# Fitting an antibody Fv to a multi-ubiquitin domain-containing protein

The landmark of this site is a tryptophan on a β-strand, with both antibody chains gathered around it. It belongs to a multi-ubiquitin domain-containing protein from Actinomycetes. All structures and binding effects below come from a prediction model, with no laboratory measurement behind them.

Target: MSSSTAHNDKSNQSPHDHAPKPDQVRIIVNDQPVVLNGPHQTGASIKQAAISQGVPIQPDFVLSEIRPNGHQKVIPDDARVTLKDGDEFWAIPGDDNS

Starting Fv: VH: QVQLQESGPGLVKPSETLSLTCTVSGGSISSDYSSWGWIRQPPGKGLEWIGSIYFGTFTKYNPSLKSRVTISVDTSKNQFSLKMNSMTAADTAVYYCARLPPSSPYFSSILQKSKRAYWGQGTLVTVSS VL: QSALTQPPSVSGAPGQRVAISCTGSSADVPVGAAIHWYQQLPRTAPKLLIYGRNNRASGVPDRFSGSQSGTSASLVITGLQPEDEADYFCQSRAPRGGGKVFGTGTKVTVL

In silico complex, binder last:
Amino acid sequence: MSSSTAHNDKSNQSPHDHAPKPDQVRIIVNDQPVVLNGPHQTGASIKQAAISQGVPIQPDFVLSEIRPNGHQKVIPDDARVTLKDGDEFWAIPGDDNS
Amino acid sequence: QVQLQESGPGLVKPSETLSLTCTVSGGSISSDYSSWGWIRQPPGKGLEWIGSIYFGTFTKYNPSLKSRVTISVDTSKNQFSLKMNSMTAADTAVYYCARLPPSSPYFSSILQKSKRAYWGQGTLVTVSS
Amino acid sequence: QSALTQPPSVSGAPGQRVAISCTGSSADVPVGAAIHWYQQLPRTAPKLLIYGRNNRASGVPDRFSGSQSGTSASLVITGLQPEDEADYFCQSRAPRGGGKVFGTGTKVTVL
């Protein structure tokens, strides 16, 4: 912890204990950037953040994670997800009017 | 309209580094919803994606080339660049820069906002010993 | 790993219908990934023709149409014209690395 003490001379004094740095994560939804506050999110919160940031989707779209190895996994609205920078998601209409 | 122009040397010696720059006009590479990429085409052959930069920040590379490729952006000049190390005769090709459309299945409104995909005219790079 | 597979060539007389397949496996193209089509006239850069399932790019005649099912797509040209003689490439998301992959290319010959 020694080197961060010099940076923390700016009066960070609680033991939990300094205010945590904002833990933003940047992901990709429908090939668009989306920023979230913190890595622990849900399928619903990912979609809501995407909507708030101009991704033209709706809350009832089906969210899927696209992993780098090509594996594709549906993320239900209440499912918990731990995000990393650059994680890729697709949100598409759930009901097909075909 | 968005226009892309490749610039850089047309001749590279074996083992040396290729350096190309794409200058973009009529649009911003850092705020575009599309990806900005480099593609090559050996004479008489198909298209090979080299890599792309998304939103000025995320880069993705063709896994077969990734160990020797770097793509970078200069937002102040609205340019993105390709460096490819350790060039060989097999790397002789026309090199294109392009704005590529989204990969996601639901993107039609994105393409409308981004107008359309655009390609530079291409530049032939010959690797000659 | 592998490119999207296309027939190397197709041909037709003026006015006829030709179809070009673009085939990937689930390992090569994630299910539902957009498959785009490009036309490349001789000695020119590729030009976007069809984006996504079946959206024509600006200025593309309605005799060009696309379809997609799973990881496979088809480009159809009806009323084939001499100016349609070109190379055609499909393109989608690569299965690994999260980037792009092009099809092997199809030369269309107008007889």

H: and L: mark the heavy and light chains, and unprefixed residues belong to the target. Numbering runs sequentially along each chain, without an antibody scheme.

Initially, that tryptophan, W90, meets CDR-H3, CDR-L1 and CDR-L3. CDR-H3 also hydrogen-bonds to N30 and D31, CDR-H2 covers the region from R26 to P33, and CDR-L3 pairs with the backbone of P68 and G70. Each design is compared with the reference, the best one so far.

## CDR-H3 and its neighbors

H:I110V with H:K113M, both in CDR-H3, leaves predicted affinity essentially unchanged, so the reference stays. The shorter valine gives up isoleucine's contact with P56, position 113 has no steady contact either way, and H:F55 picks up I28. The P56 contact looks dispensable here.

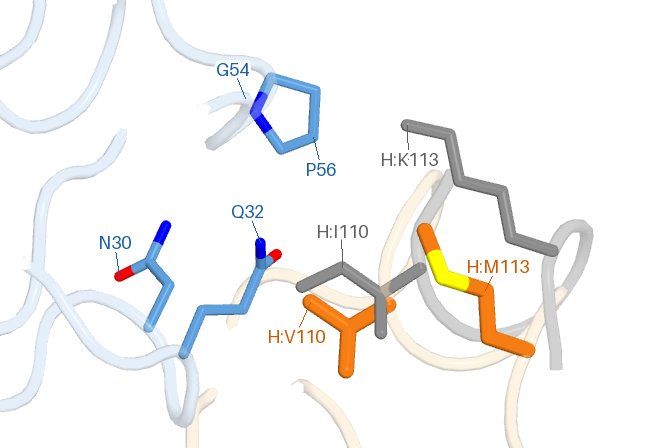
H:I110V and H:K113M near N30, Q32, G54 and P56, with old side chains gray, new ones orange and target residues blue. These views use one predicted model apiece and draw its polar contacts as dashes; a bond that most other predictions lack is treated as absent in the text.

H:K60F in CDR-H2 with H:S103L in CDR-H3 gives a large predicted loss. The lysine only grazes I28, while the serine's backbone hydrogen-bonds to D31. The variant cannot be placed confidently. Leucine may crowd this polar spot, but either substitution could be responsible.

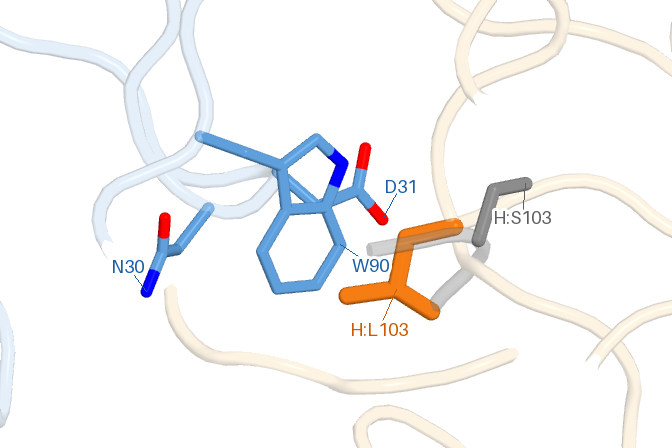
H:S103L with N30, D31 and W90.

## The light-chain loops and nearby heavy-chain positions

H:S109F in CDR-H3 with L:R96Y in CDR-L3 comes out behind in the prediction. Neither residue at 109 holds a steady contact, and tyrosine, like arginine, merely brushes the P68 loop. The Fv shifts and H:P105 leaves W90, so the added rings bring no evident packing benefit.

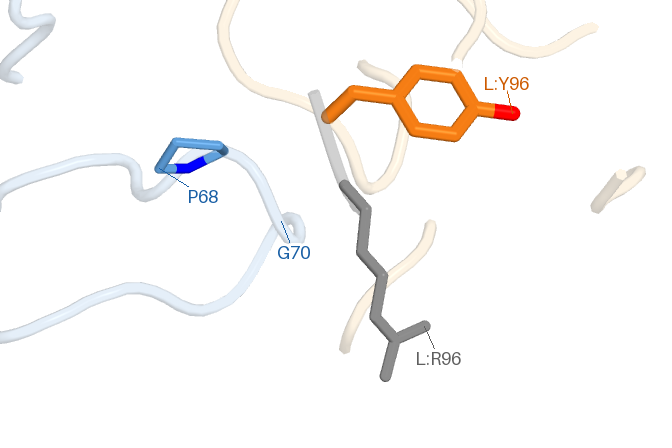
L:R96Y near P68 and G70, with the old binder laid onto the new pose.

L:P95A in CDR-L3 is computed to be favorable and becomes the reference. Alanine keeps the backbone hydrogen bond to G70, and H:F55 gains I28. Removing proline's ring may let the loop settle more comfortably, although the contacts hardly explain the gain.

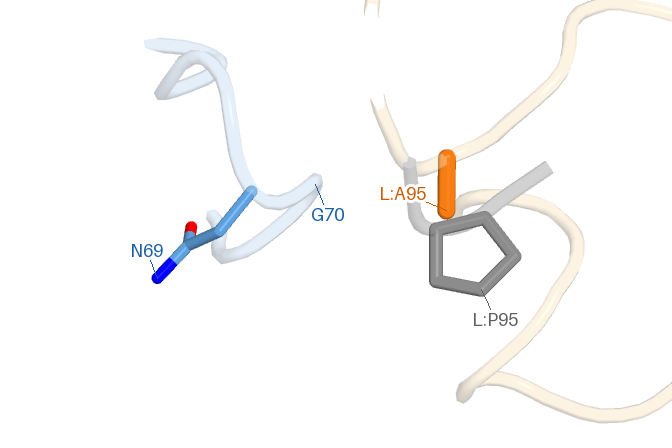
L:P95A beside N69 and G70.

Predicted affinity decreases sharply with L:R96G and L:G97L in the same loop. Arginine's packing on N69 goes, and leucine lies against E88 where glycine's backbone bonded to P68. The L:A95 bond to G70 also breaks. The displaced Fv finds a salt bridge from L:R93 to D31, which apparently cannot replace the backbone pairing.

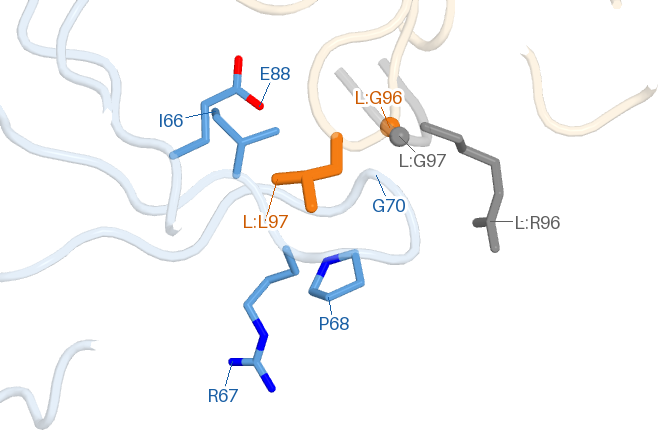
L:R96G and L:G97L with I66, R67, P68, G70 and E88, the old binder overlaid on the new pose.

H:S30K in CDR-H1 with L:G32V in CDR-L1 is computed to be unfavorable. Position 30 makes no steady contact before or after. Valine packs on W90 and I92, where glycine hardly reaches W90, but the pose moves, separating H:F58 from I28 and H:S104 from N30. Extra hydrophobic contact here may come at the heavy chain's expense.

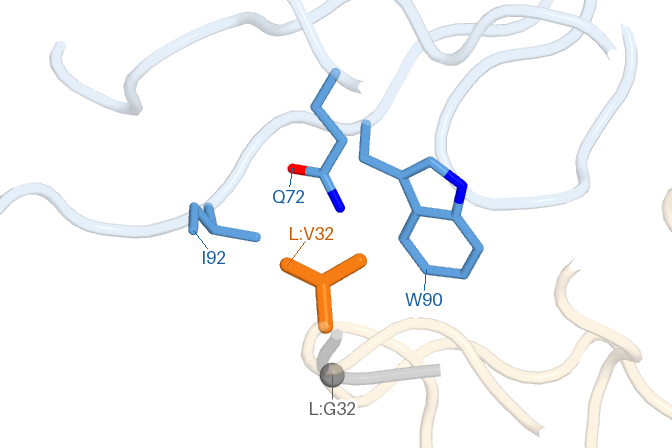
L:G32V with Q72, W90 and I92.

L:R96G alone is predicted to be severely damaging. Packing on N69 gives way to glancing contact with R67 and P68, and the shifted Fv loses H:F55's hold on I28, D31 and Q32. Glycine's flexibility may unsettle a loop that helps orient the whole binder.

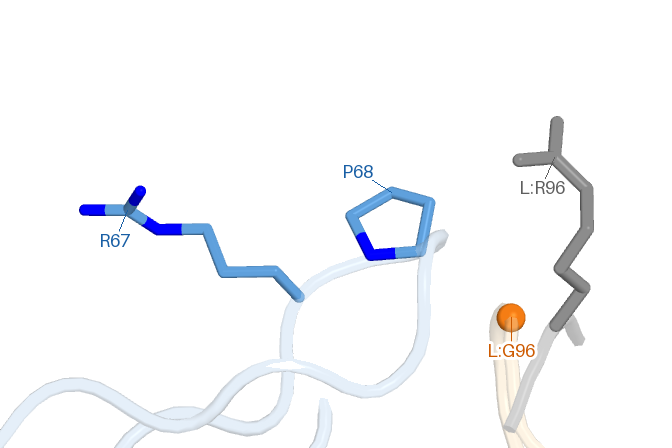
L:R96G near R67 and P68, with the old binder superimposed on the new pose.

## The surface around D31 and Q32

H:S103R with H:I110T in CDR-H3 falls far behind in the prediction. Serine's backbone bonds to D31, isoleucine has no steady contact in this reference, and the variant has no reliable placement. Arginine might seem a natural partner for aspartate, but both larger residues tried at 103 accompany an uncertain pose. That suggests limited room, though neither is tested alone.

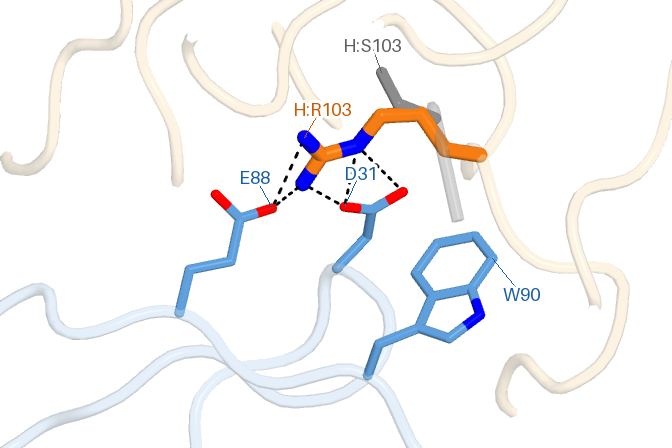
H:S103R with D31, E88 and W90.

H:Y106T in CDR-H3 with L:V31Q in CDR-L1 brings a predicted loss. Glutamine preserves valine's backbone bond to Q72, whereas threonine loses tyrosine's packing on F61 and P93. H:F107 reaches P93 as the pose adjusts. The missing ring is the likelier cause, since this nonpolar patch suits a broad side chain.

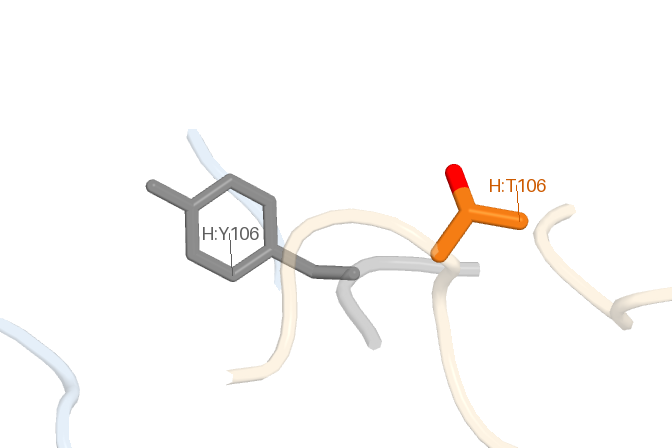
H:Y106T with the old binder laid onto the new pose and no target residue close enough to draw.

Predicted affinity decreases with H:Y33T in CDR-H1 and L:R96L in CDR-L3. Threonine still packs on Q32, but leucine only skims the loop where arginine rested on N69. Elsewhere, H:Y106 loses F61 and L:R93 gains W90.

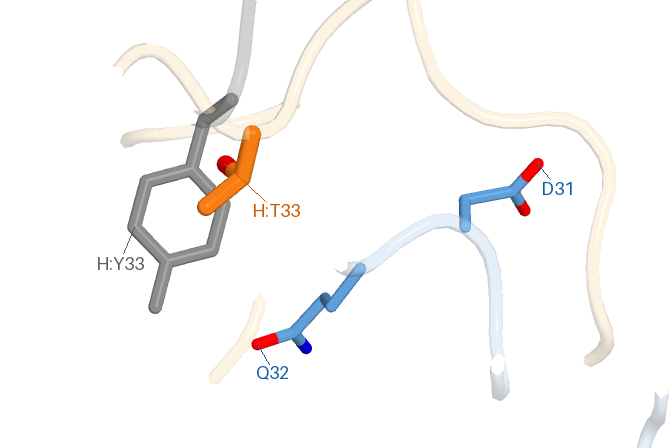
H:Y33T beside D31 and Q32.

At the same positions, H:Y33A with L:R96I is predicted to be tolerated, with no clear change, and the reference stands. Alanine also contacts Q32, and isoleucine just touches P68 and N69. Neither the tyrosine ring nor the arginine charge therefore seems essential. The contacts do little to explain why this pair fares better than the previous one.

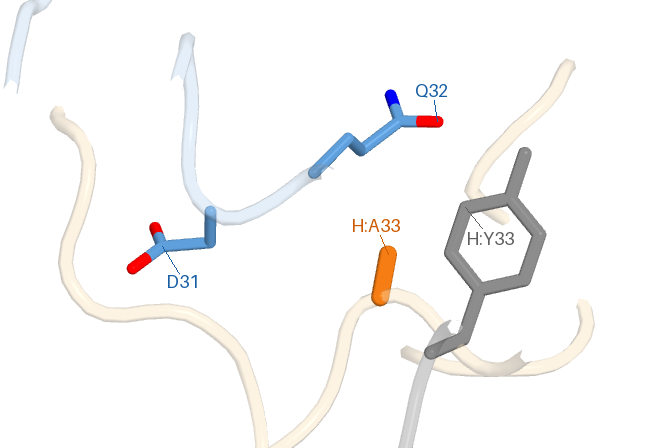
H:Y33A beside D31 and Q32.

## CDR-H2 and the loops across the site

H:Y54F with H:F55W in CDR-H2 comes out ahead in the prediction and is carried forward. Position 54 has no steady contact either way. Tryptophan retains phenylalanine's packing on I28 and P33 but not on D31 and Q32, while H:L111 gains P56. A broader ring plausibly suits those nonpolar side chains, though the credit belongs to the pair.

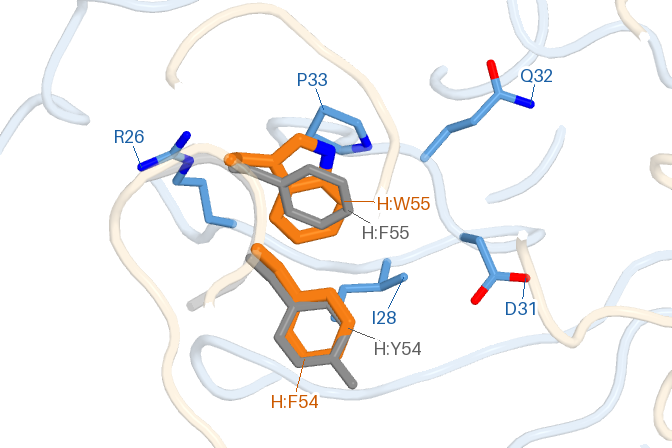
H:F55W and H:Y54F with R26, I28, D31, Q32 and P33.

A large predicted loss follows H:F58L in CDR-H2 with L:R96P in CDR-L3. Leucine contacts G86 instead of R26, giving up a ring well suited to lying against arginine. Proline loses the N69 packing and may distort its loop, since the neighboring bond to G70 disappears. H:P105 also leaves W90 as the Fv shifts.

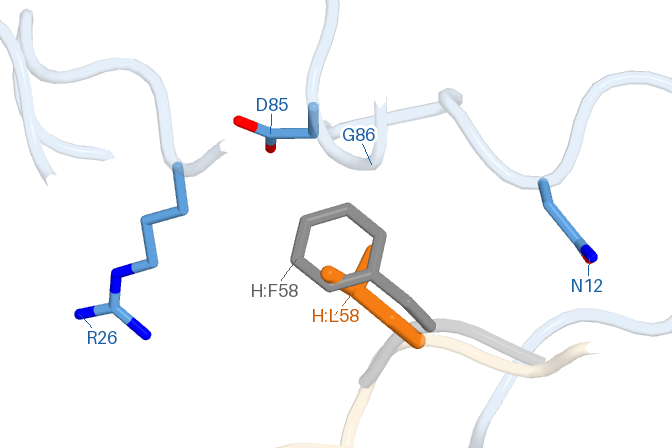
H:F58L near N12, R26, D85 and G86, with the old binder overlaid on the new pose.

H:F107L with H:R116E in CDR-H3 is predicted to be advantageous and becomes the reference. Neither position makes a steady contact before or after. In the adjusted pose, however, H:S109 hydrogen-bonds to N30, bonds through its backbone to Q32, and takes over P56 from H:L111. The pair probably acts indirectly through loop shape.

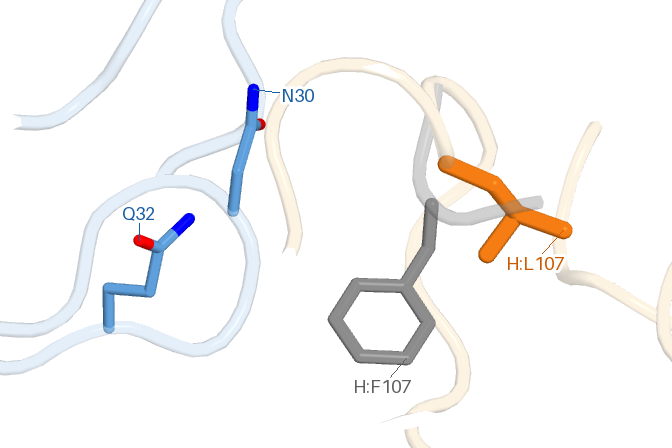
H:F107L near N30 and Q32.

H:W55F in CDR-H2 with L:A95G in CDR-L3 is computed to be strongly unfavorable. In this reference, tryptophan packs on I28, D31, P33 and E88 and hydrogen-bonds to D31. Phenylalanine keeps much of the packing but lacks a hydrogen-bond donor in its ring. Glycine retains the G70 bond, though it may loosen the loop. The pose changes, and H:S109 loses N30, Q32 and P56.

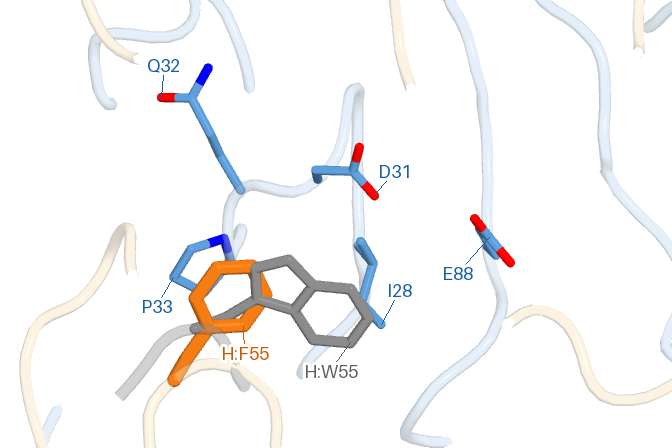
H:W55F with I28, D31, Q32, P33 and E88.

With L:A33I alone, in CDR-L1, predicted affinity drops steeply. Both residues pack on W90, but with isoleucine the Fv moves and H:W55 loses I28 and D31. The branched side chain probably wedges the partners out of alignment where a methyl group fits.

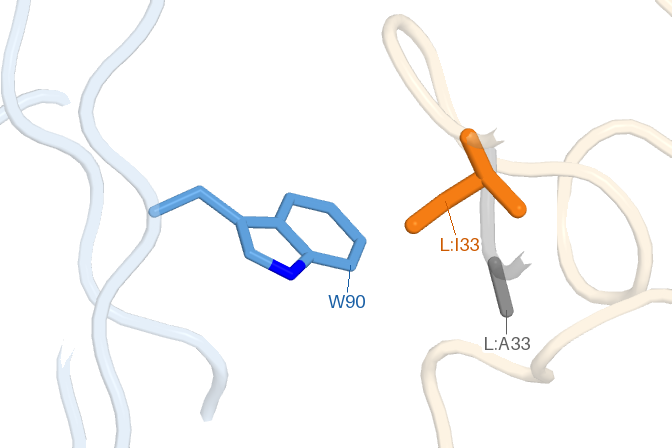
L:A33I against W90.

H:W55E in CDR-H2 with L:R96W in CDR-L3 comes out far behind in the prediction. Glutamate only grazes R26 and P33, and position 96 remains marginally engaged with its target loop. The Fv repositions and the H:S109 contacts vanish. An acid is plausibly a poor replacement for a ring lying against I28, D31 and E88.

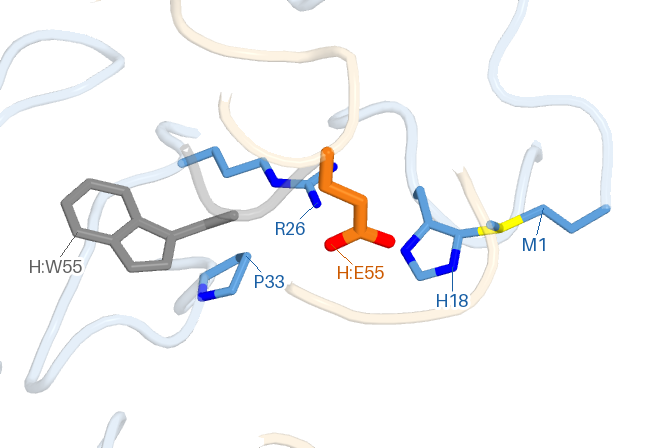
H:W55E with M1, H18, R26 and P33, the old binder superimposed on the new pose.

H:S104W in CDR-H3 with L:R96N in CDR-L3 is predicted to be highly damaging. Serine nestles against N30 and W90 and bonds to D31 through both backbone and side chain, while arginine only brushes P68 and N69. No trustworthy pose emerges for the variant. Tryptophan probably overfills the serine's niche, although asparagine may contribute.

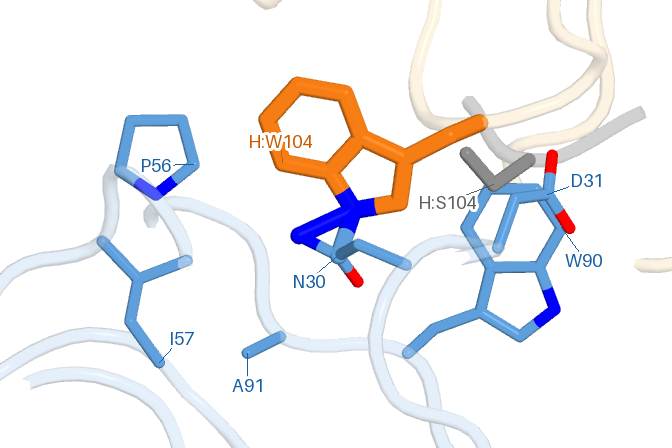
H:S104W with N30, D31, P56, I57, W90 and A91.

## The resulting interface

The best design combines L:P95A, H:Y54F, H:F55W, H:F107L and H:R116E. It comes out far ahead of the start in the prediction, with a confidently modelled interface.

Final Fv: VH: QVQLQESGPGLVKPSETLSLTCTVSGGSISSDYSSWGWIRQPPGKGLEWIGSIFWGTFTKYNPSLKSRVTISVDTSKNQFSLKMNSMTAADTAVYYCARLPPSSPYLSSILQKSKEAYWGQGTLVTVSS VL: QSALTQPPSVSGAPGQRVAISCTGSSADVPVGAAIHWYQQLPRTAPKLLIYGRNNRASGVPDRFSGSQSGTSASLVITGLQPEDEADYFCQSRAARGGGKVFGTGTKVTVL

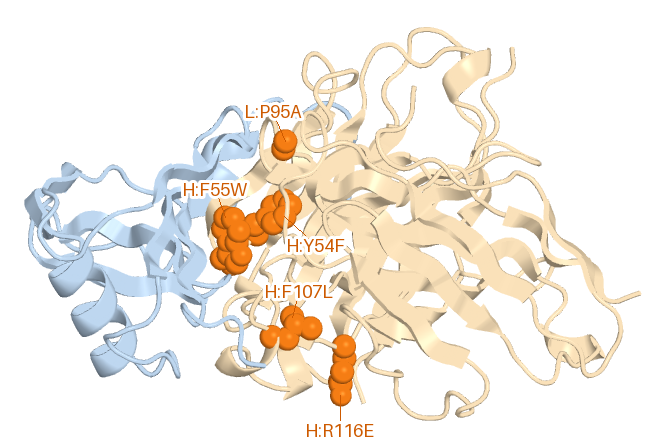
The final complex, with the target pale blue, the binder pale orange and side chains that differ from the start as orange spheres.

The predictions favor compact residues around W90, namely H:S104, H:P105, L:P30 and L:A33, and small polar ones at H:103, H:104 and H:109 for hydrogen bonding to N30, D31 and Q32. Aromatic rings suit the flanks: H:W55 over I28 and P33 with a bond to D31, H:F58 against R26, and H:Y106 on F61 and P93. L:R93 supplies a positive charge for E88, while L:A95 and L:G97 pair with the backbone of G70 and P68.

They disfavor bulk at L:33 and glycine at L:96, each shown by a single substitution. Paired substitutions also caution against enlarging H:103, H:104, L:32 or L:97, removing the flanking rings, or putting an acid at H:55. On this target, a new contact is predicted to be worth little if it pulls the other loops out of place.